# Designing an antibody against a bacterial HIT domain-containing protein

Target, a bacterial HIT domain-containing protein: MNSDFYCDSILSGRVPFVTIAESSGVLAFEHTQPTWEIHIVVIPKQHVRQLIEVQDAALFGEIFTLMSGIIMDRGFAETNYKIITNGGSYQSTQHLHFHLVSGKPLDPGNPAQSGEMMV

Starting Fv (heavy chain HC and light chain LC, each numbered sequentially): VH: EVQLVQSGAEVKKPGASVKVSCKASGYTPTTFYLYWVRQAPGQGLEWIGEILLGLGTTNFNEKFKSRATLTVDTSTSTAYLELSSLRSEDTAVYYCARGFFSGYWGQGTLVTVSS VL: DIQMTQSPSSLSASVGDRVTITCKASQNVVSWLAWFQQKPGKAPKGLIYSASYLLSGVPSRFSGSGSGTDFTLTISSLQPEDFATYYCQQDRSKPWTFGQGTKVEIK

Structure prediction before any mutation:
């Protein structure tokens, strides 16, 4: 198994999820196991393993335009948000993904819930 | 300050089409959704659809998808909703909005469909 | 589609009263629930997003609570400018859907 939950389960349709926004090359969906009150995952639809392996810079434009639209659409610009992408040993799923989070961690005493493991 | 100004009221017969414009003035970033929502007289609000200005992607309430078209002319900062095959139940005030929560809504356009 | 049902459909209250409006979703919307205010002849204005987050410039007498299917908007001390119709809206799943509205009349 190539350790790509997003290709194998989300993009294939095998796991139910809630779509937040979508463009031709990018999908944003509600995290299936959220660690923040608002936890959105944003992925390229093509299999790109890591940030540093992106060959077409237009993909970054598409990802960040979609995230900016969500931020404005959902009111996060009025309160708070973080955009997080993990690389190297911090990245467990070998498909490039961004976490767009808002509100509070769901379990602030748990390092995974407070975002300490995302640093 | 951003201001959204919509075209004037329209009176249409069943089966016709209407095209409502929504002109932005002031700064309009390319990363916003522009929404269309309608409100029938004395009724609640109904989401029609959206367009993400930077990417041109659209999403529609399935109820309207076969009859609605959303476009934007970036050179004039004007968005358009076209609704075809009008019925009497399409009588409503039609709003454009940029960010529901930021307060950038158009003044509304009354479309009356009567036989 | 997720149906949103508000209660009551209308109410009358005095300045200074605590007002409570409820909203029920036909399906779990987690906390993807917003509240809007609309005054006669005006476009709607956002008050609260994600069930409980007050938007900038909205007076602190407004608050929201709830999750899942049951949500509440509270006005702790009603003011004359709060005469309006209030709508809830779910933004978990498109199409986004609104409650039928609650008209608040001030005497």
């Amino acid at each position: 198994m190539n350790s790509d939950f997003y290709c194998d389960s989300i993009l294939s349709g095998r796991v139910p999820f809630v779509t937040i926004a979508e463009s031709s090359g990018v999908l944003a969906f509600e995290h299936t196991q959220p660690t923040w009150e608002i936890h959105i995952v944003v992925i390229p639809k093509q299999h790109v393993r890591q940030l540093i392996e992106v060959q077409d810079a237009a993909l970054f434009g598409e990802i960040f335009t979609l995230m900016s639209g969500i931020i404005m659409d959902r009111g996060f610009a009025e309160t708070n948000y973080k955009i997080i992408t993990n690389g190297g040993s911090y990245q467990s799923t070998q498909h490039l993904h961004f976490h767009l989070v808002s509100g509070k961690p769901l379990d602030p005493g748990n390092p995974a819930q407070s975002g300490e493991m995302m640093v | 300050e951003v201001q959204l100004v919509q075209s004037g009221a329209e009176v249409k017969k069943p089966g016709a089409s209407v095209k409502v414009s929504c002109k932005a003035s002031g700064y309009t970033p390319t990363t916003f959704y522009l929404y269309w929502v309608r409100q029938a007289p004395g009724q609640g609000l109904e989401w029609i659809g959206e367009i993400l200005l930077g990417l041109g992607t659209t999403n529609f309430n399935e109820k309207f998808k076969s009859r609605a078209t959303l476009t934007v002319d970036t050179s004039t900062s004007t968005a358009y909703l076209e609704l075809s095959s009008l019925r009497s139940e399409d009588t409503a005030v039609y709003y454009c909005a940029r960010g529901f929560f930021s307060g950038y809504w158009g003044q509304g356009t009354l479309v009356t469909v009567s036989s | 589609d997720i149906q949103m049902t508000q209660s009551p459909s209308s109410l009358s209250a005095s300045v200074g009263d605590r007002v409570t409006i409820t909203c029920k979703a036909s399906q779990n919307v987690v906390s993807w629930l917003a509240w809007f205010q609309q005054k006669p002849g005006k476009a709607p204005k956002g008050l609260i997003y994600s069930a409980s987050y007050l938007l900038s410039g909205v007076p602190s007498r407004f608050s929201g609570s709830g999750s899942g299917t049951d949500f509440t908007l509270t006005i702790s001390s009603l003011q004359p400018e709060d005469f309006a119709t209030y709508y809830c809206q779910q933004d978990r799943s498109k199409p986004w859907t609104f409650g039928q509205g609650t008209k608040v009349e001030i005497k």

All structures and binding outcomes here are computed, not measured.

## Design 1

Problem: Is LC Y53T + D91G predicted to retain less affinity than the working design, currently the starting Fv?

Solution: Yes, far less. Originally, LC Tyr53 hydrogen-bonds to target Glu37, while LC Asp91 rests against target Arg74 and makes a backbone hydrogen bond to it. Smaller residues may give up that support, but the variant cannot be placed reliably.

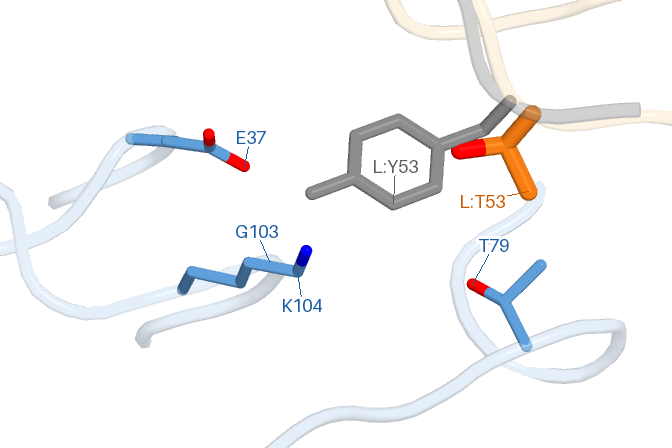
LC Y53T overlaid on the earlier pose near target Glu37 and Thr79, with the old side chain gray, the new one orange and target residues blue. These views use one predicted model apiece and draw its polar contacts as dashes; the text goes by what most predictions agree on, which may be fewer bonds.

## Design 2

Problem: Where does HC T31I + S102R with LC Y49G + R92I land in predicted binding, relative to the working design?

Solution: Far below it. Glycine deletes the LC Tyr49 ring that lies against target Gly75, Phe76 and Thr79, and isoleucine cannot reproduce LC Arg92's salt bridge to target Glu30. Without a dependable pose, the HC mutations remain suspects too.

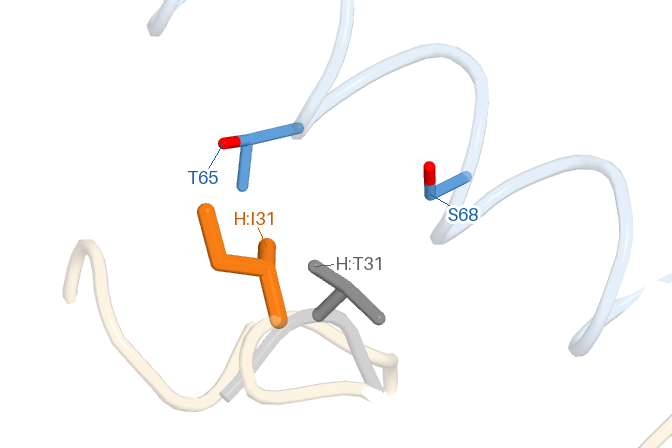
HC T31I overlaid on the earlier pose, beside target Thr65 and Ser68.

## Design 3

Problem: Would LC W32E + Y49M be a stronger or weaker candidate for binding?

Solution: Much weaker, by prediction. LC Trp32 contacts target Ile20, Ile38, Ile40, Arg74 and Phe76 and hydrogen-bonds to Glu30. Glutamate probably suits neither the greasy patch nor its acidic neighbor, while methionine lacks the LC Tyr49 hydroxyl that bonds to target Thr79. No trustworthy pose emerges.

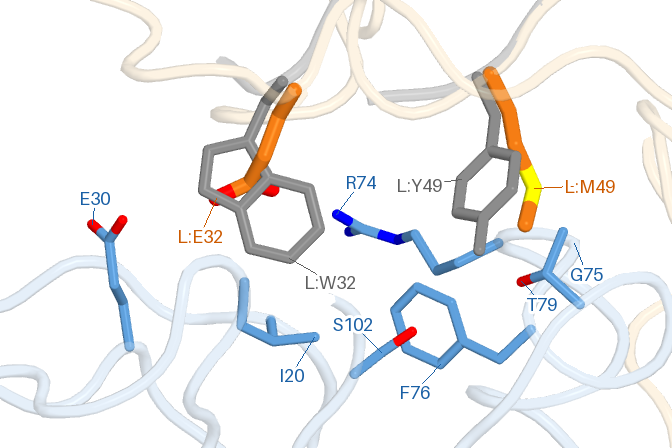
LC W32E + Y49M overlaid on the earlier pose, near target Ile20, Glu30, Phe76 and Thr79.

## Design 4

Problem: Is HC Y33I + Y35N expected to retain less affinity than the working design?

Solution: Yes, much less. Both HC tyrosines touch target Asp73, with Tyr35 supplying a hydrogen bond. Removing both rings may leave that aspartate poorly supported, although the new binding geometry is uncertain.

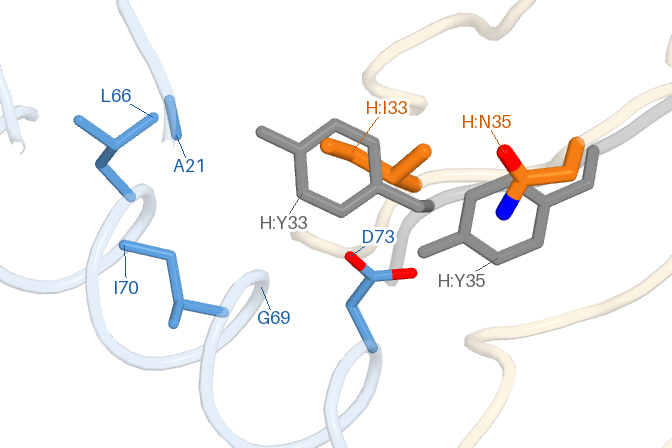
HC Y33I + Y35N overlaid on the earlier pose, near target Gly69 and Asp73.

## Design 5

Problem: Where do predictions place HC F32Y + S102G with LC W96Y against the working design?

Solution: About level, so the mutations are not kept. The pose shifts, and HC residue 32 leaves target Met72 to hydrogen-bond with Arg74. Losing HC Thr31's backbone bond to target Gly69 and some packing on Asp73 may offset this. The other new residues make no lasting contact.

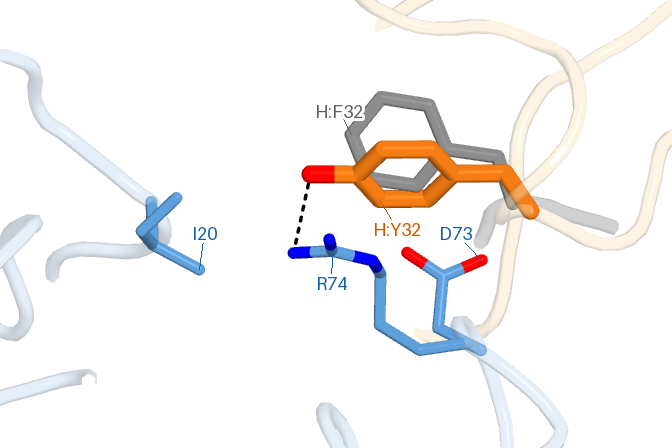
HC F32Y near target Asp73 and Arg74, with the old binder overlaid on the new pose.

## Design 6

Problem: Would HC Y33F + F100P + F101H make a stronger or weaker binder?

Solution: Stronger, as modelled, and it becomes the working design. HC Phe33 keeps contact with target Gly69 and Asp73 without a hydroxyl. HC His101 trades packing on target Asp73 and Arg74 for a hydrogen bond to Glu78, while HC Pro100 has no steady partner. Elsewhere, hydrogen bonds form to the target backbone at Ile20 and Glu22, as those to Gly69 and from LC Trp32 to Glu30 disappear. No single mutation can take the credit.

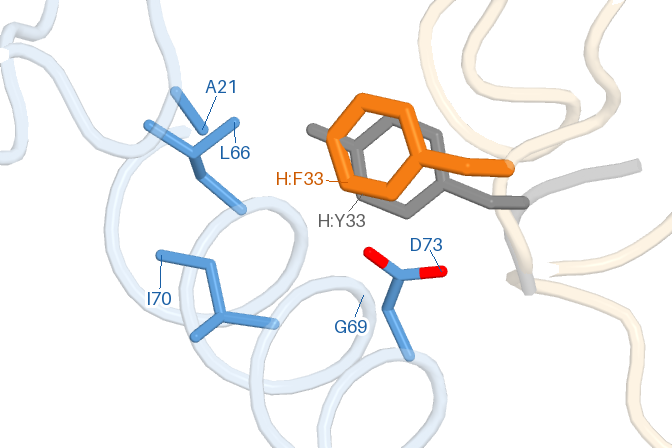
HC Y33F beside target Ala21, Gly69 and Asp73.

## Design 7

Problem: Does HC Y35F with LC R92K retain less computed affinity than the new working design?

Solution: Yes, far less. HC Phe35 still touches target Asp73 but has no hydroxyl to bond with it. LC Lys92 keeps the salt bridge to target Glu30 but loses arginine's contact with Val18. Either conservative-looking change could be costly.

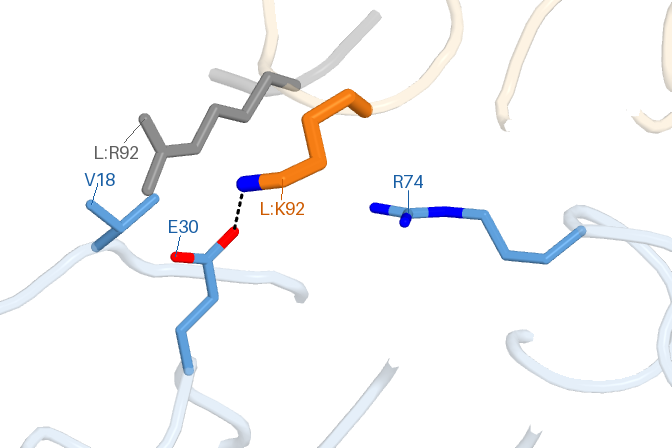
LC R92K beside target Val18, Glu30 and Arg74.

## Design 8

Problem: Where is HC F33Y + L52W + H101G with LC K94S predicted to land?

Solution: Far below the working design. The mutations remove the side chains bonding to target Glu78 (HC His101) and the Ile20 backbone (LC Lys94). HC Trp52 might also crowd target Leu66, but no reliable pose confirms this.

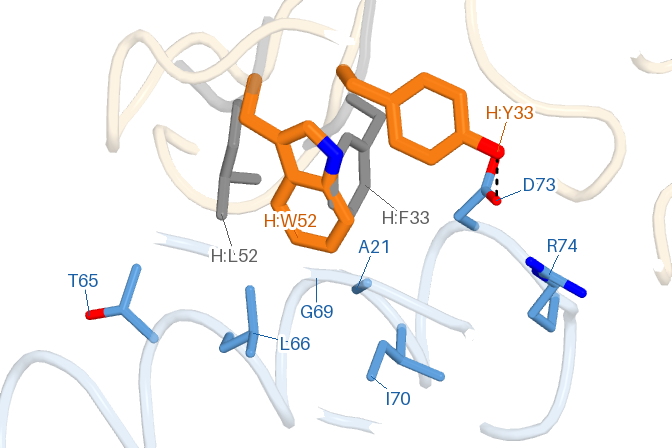
HC F33Y + L52W near target Thr65, Leu66, Gly69 and Asp73.

## Design 9

Problem: Would HC T31W + H101L with LC W96H be a stronger or weaker candidate?

Solution: Neither; predicted binding is about equal, and the working design stays. HC Trp31 keeps contact with target Thr65 and Ser68 and regains the backbone bond to Gly69. HC Leu101 exchanges the bond to target Glu78 for a backbone bond to Asp73, which now lies near the like-charged LC Asp91. Gains and losses plausibly cancel.

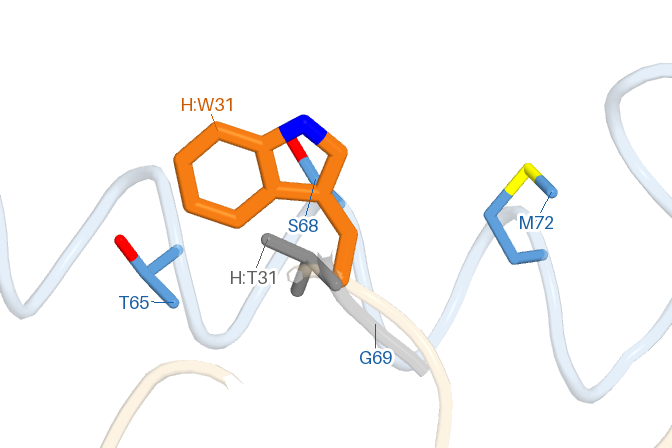
HC T31W beside target Thr65, Ser68, Gly69 and Met72.

## Design 10

Problem: Where does HC P29V + Y35F + L52V stand in predicted binding?

Solution: Far below the working design, with no dependable pose. HC Pro29 and Leu52, which touch target Met72 and Leu66 respectively, are replaced. The hydroxyl bonding to target Asp73 is again removed, adding to the suspicion that it matters.

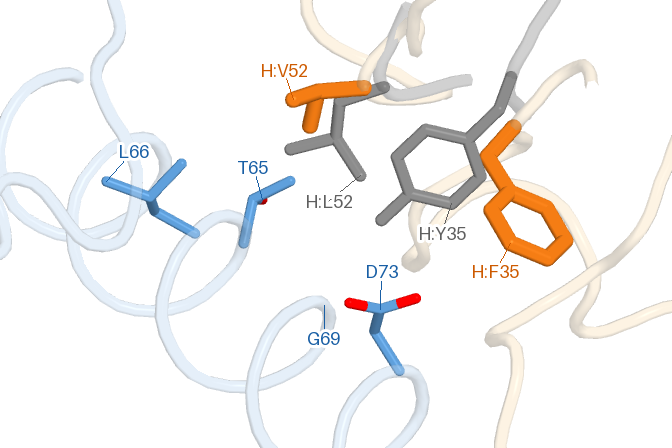
HC L52V + Y35F near target Leu66 and Asp73.

## Design 11

Problem: Is HC L55Q + G99H with LC W32E + D91Q predicted to retain less affinity?

Solution: Yes, much less. In the working design, HC Leu55 lies against target Glu62 and Thr65, and LC Trp32 against target Ile38, Arg74 and Phe76. Polar replacements probably disrupt this packing, though the variant's contacts are unresolved.

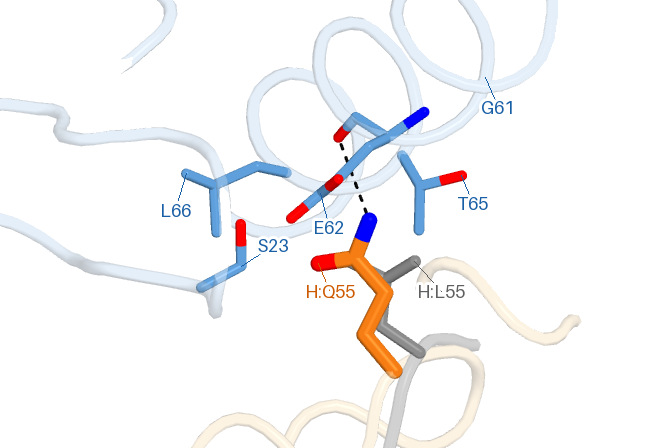
HC L55Q near target Glu62, Thr65 and Leu66.

## Design 12

Problem: Where do predictions put HC Y27F with LC R92I + K94R?

Solution: Far below the working design. LC Ile92 still touches target Val18 but loses the Glu30 salt bridge, and LC Arg94 misses lysine's bond to the target Ile20 backbone. HC residue 27 has little contact either way, so the lost polar links seem the likelier cause.

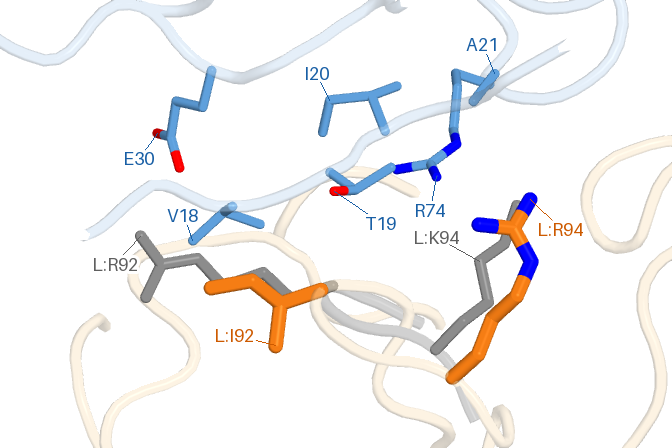
LC R92I + K94R beside target Val18, Ile20 and Glu30.

## Design 13

Problem: Would LC V30R + Y53K bind more strongly or more weakly?

Solution: More strongly, by prediction, and both mutations are carried forward. Neither replaced residue has a steady contact by this stage. The long, positive LC Arg30 reaches target Glu30 for a salt bridge and hydrogen-bonds to the Glu37 backbone, whereas LC Lys53 only grazes target Thr79. The contacts point toward arginine, but it is not tested alone.

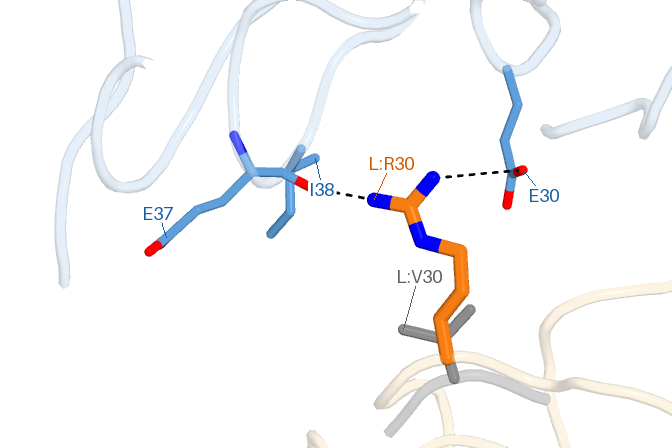
LC V30R beside target Glu30, Glu37 and Ile38.

## Design 14

Problem: Is HC L55N with LC W32D + R92I expected to retain less affinity than the updated working design?

Solution: Yes, far less. Near target Glu30, an acid replaces LC Trp32 and the salt-bridging LC Arg92 disappears, which may cause repulsion. HC Leu55's packing is also at risk. The pose is too uncertain to say more.

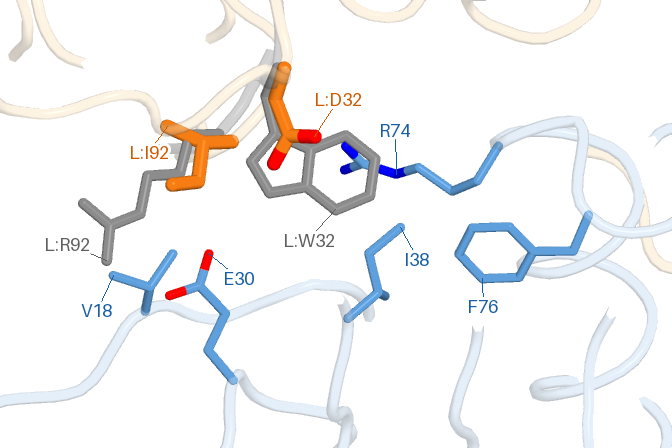
LC W32D + R92I overlaid on the earlier pose, near target Val18, Glu30, Ile38 and Phe76.

## Design 15

Problem: Would HC T31I + L52F + G54A + G99R be a stronger or weaker candidate?

Solution: Stronger, as computed, and it becomes the working design. HC Phe52 spans target Thr65, Leu66 and Gly69, where leucine meets only Leu66. HC Ile31 exchanges target Thr65 for the hydrophobic Met72, while HC Ala54 remains marginal. HC Arg99 adds a salt bridge to target Asp73, despite approaching the positive Arg74. Broader packing and charge pairing may both contribute.

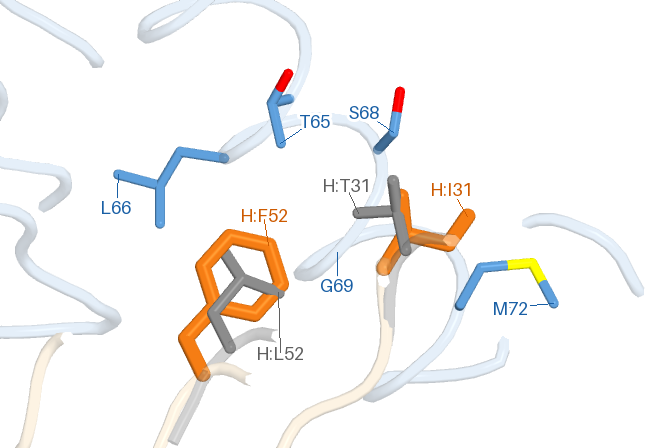
HC T31I + L52F beside target Thr65, Leu66, Ser68, Gly69 and Met72.

## Design 16

Problem: Does HC F32Y + P100L with LC R30Y retain less predicted affinity?

Solution: Yes, much less. LC Tyr30 touches target Glu37 and Leu106 but gives up arginine's salt bridge and hydrogen bond. HC Tyr32 loses target Met72, and HC Leu100 loses the contacts proline now makes with target Asp73 and Arg74. The new packing apparently cannot compensate.

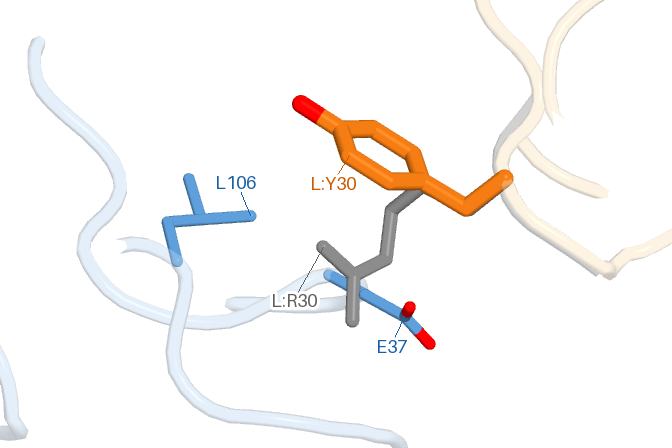
LC R30Y near target Glu37 and Leu106, with the old binder overlaid on the new pose.

## Design 17

Problem: Where is HC P100L with LC R30I + D91N + R92W predicted to land?

Solution: Far below the working design. Three salt bridges vanish: those from LC Arg30 and Arg92 to target Glu30, and one from LC Asp91 to target Arg74. LC Trp92 still covers target Val18 and Glu30, suggesting that bulk does not replace charge here, though HC Leu100 also loses packing.

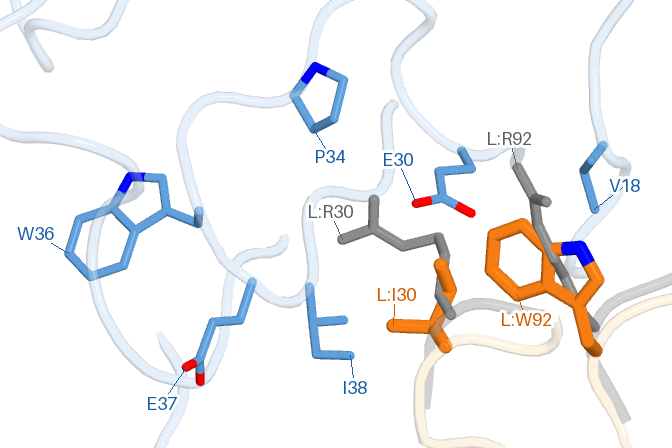
LC R92W + R30I near target Val18, Glu30 and Glu37.

## What this target wants

Design 15 is the best overall, with far better predicted binding than the start. It carries HC T31I + Y33F + L52F + G54A + G99R + F100P + F101H and LC V30R + Y53K.

Final sequence: VH: EVQLVQSGAEVKKPGASVKVSCKASGYTPTIFFLYWVRQAPGQGLEWIGEIFLALGTTNFNEKFKSRATLTVDTSTSTAYLELSSLRSEDTAVYYCARRPHSGYWGQGTLVTVSS VL: DIQMTQSPSSLSASVGDRVTITCKASQNVRSWLAWFQQKPGKAPKGLIYSASKLLSGVPSRFSGSGSGTDFTLTISSLQPEDFATYYCQQDRSKPWTFGQGTKVEIK

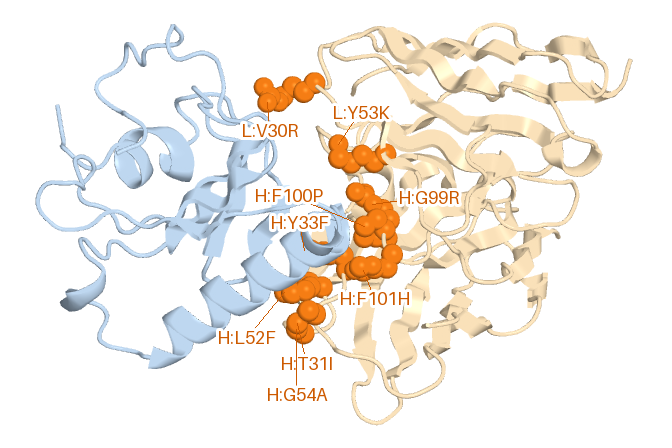
The final complex, with the target pale blue, the binder pale orange and mutated side chains as orange spheres.

Along the target helix from Thr65 to Met72, the predictions favor hydrophobic side chains: HC Ile31, Phe32, Phe33, Phe52 and Leu55. They also favor polar partners for the target's charges. Target Asp73 takes HC Tyr35's hydroxyl and HC Arg99, target Glu30 takes LC Arg30 and Arg92, and target Arg74 takes LC Asp91. LC Trp32 supplies a large ring against target Ile38 and Phe76, and LC Lys94 reaches the target Ile20 backbone.

HC positions 31 and 101 appear to tolerate varied side chains. The predictions disfavor acids at LC 32, removing the HC Tyr35 hydroxyl, and replacing LC Arg30, Asp91, Arg92 or Lys94. Because every design combines mutations, each preference remains an inference.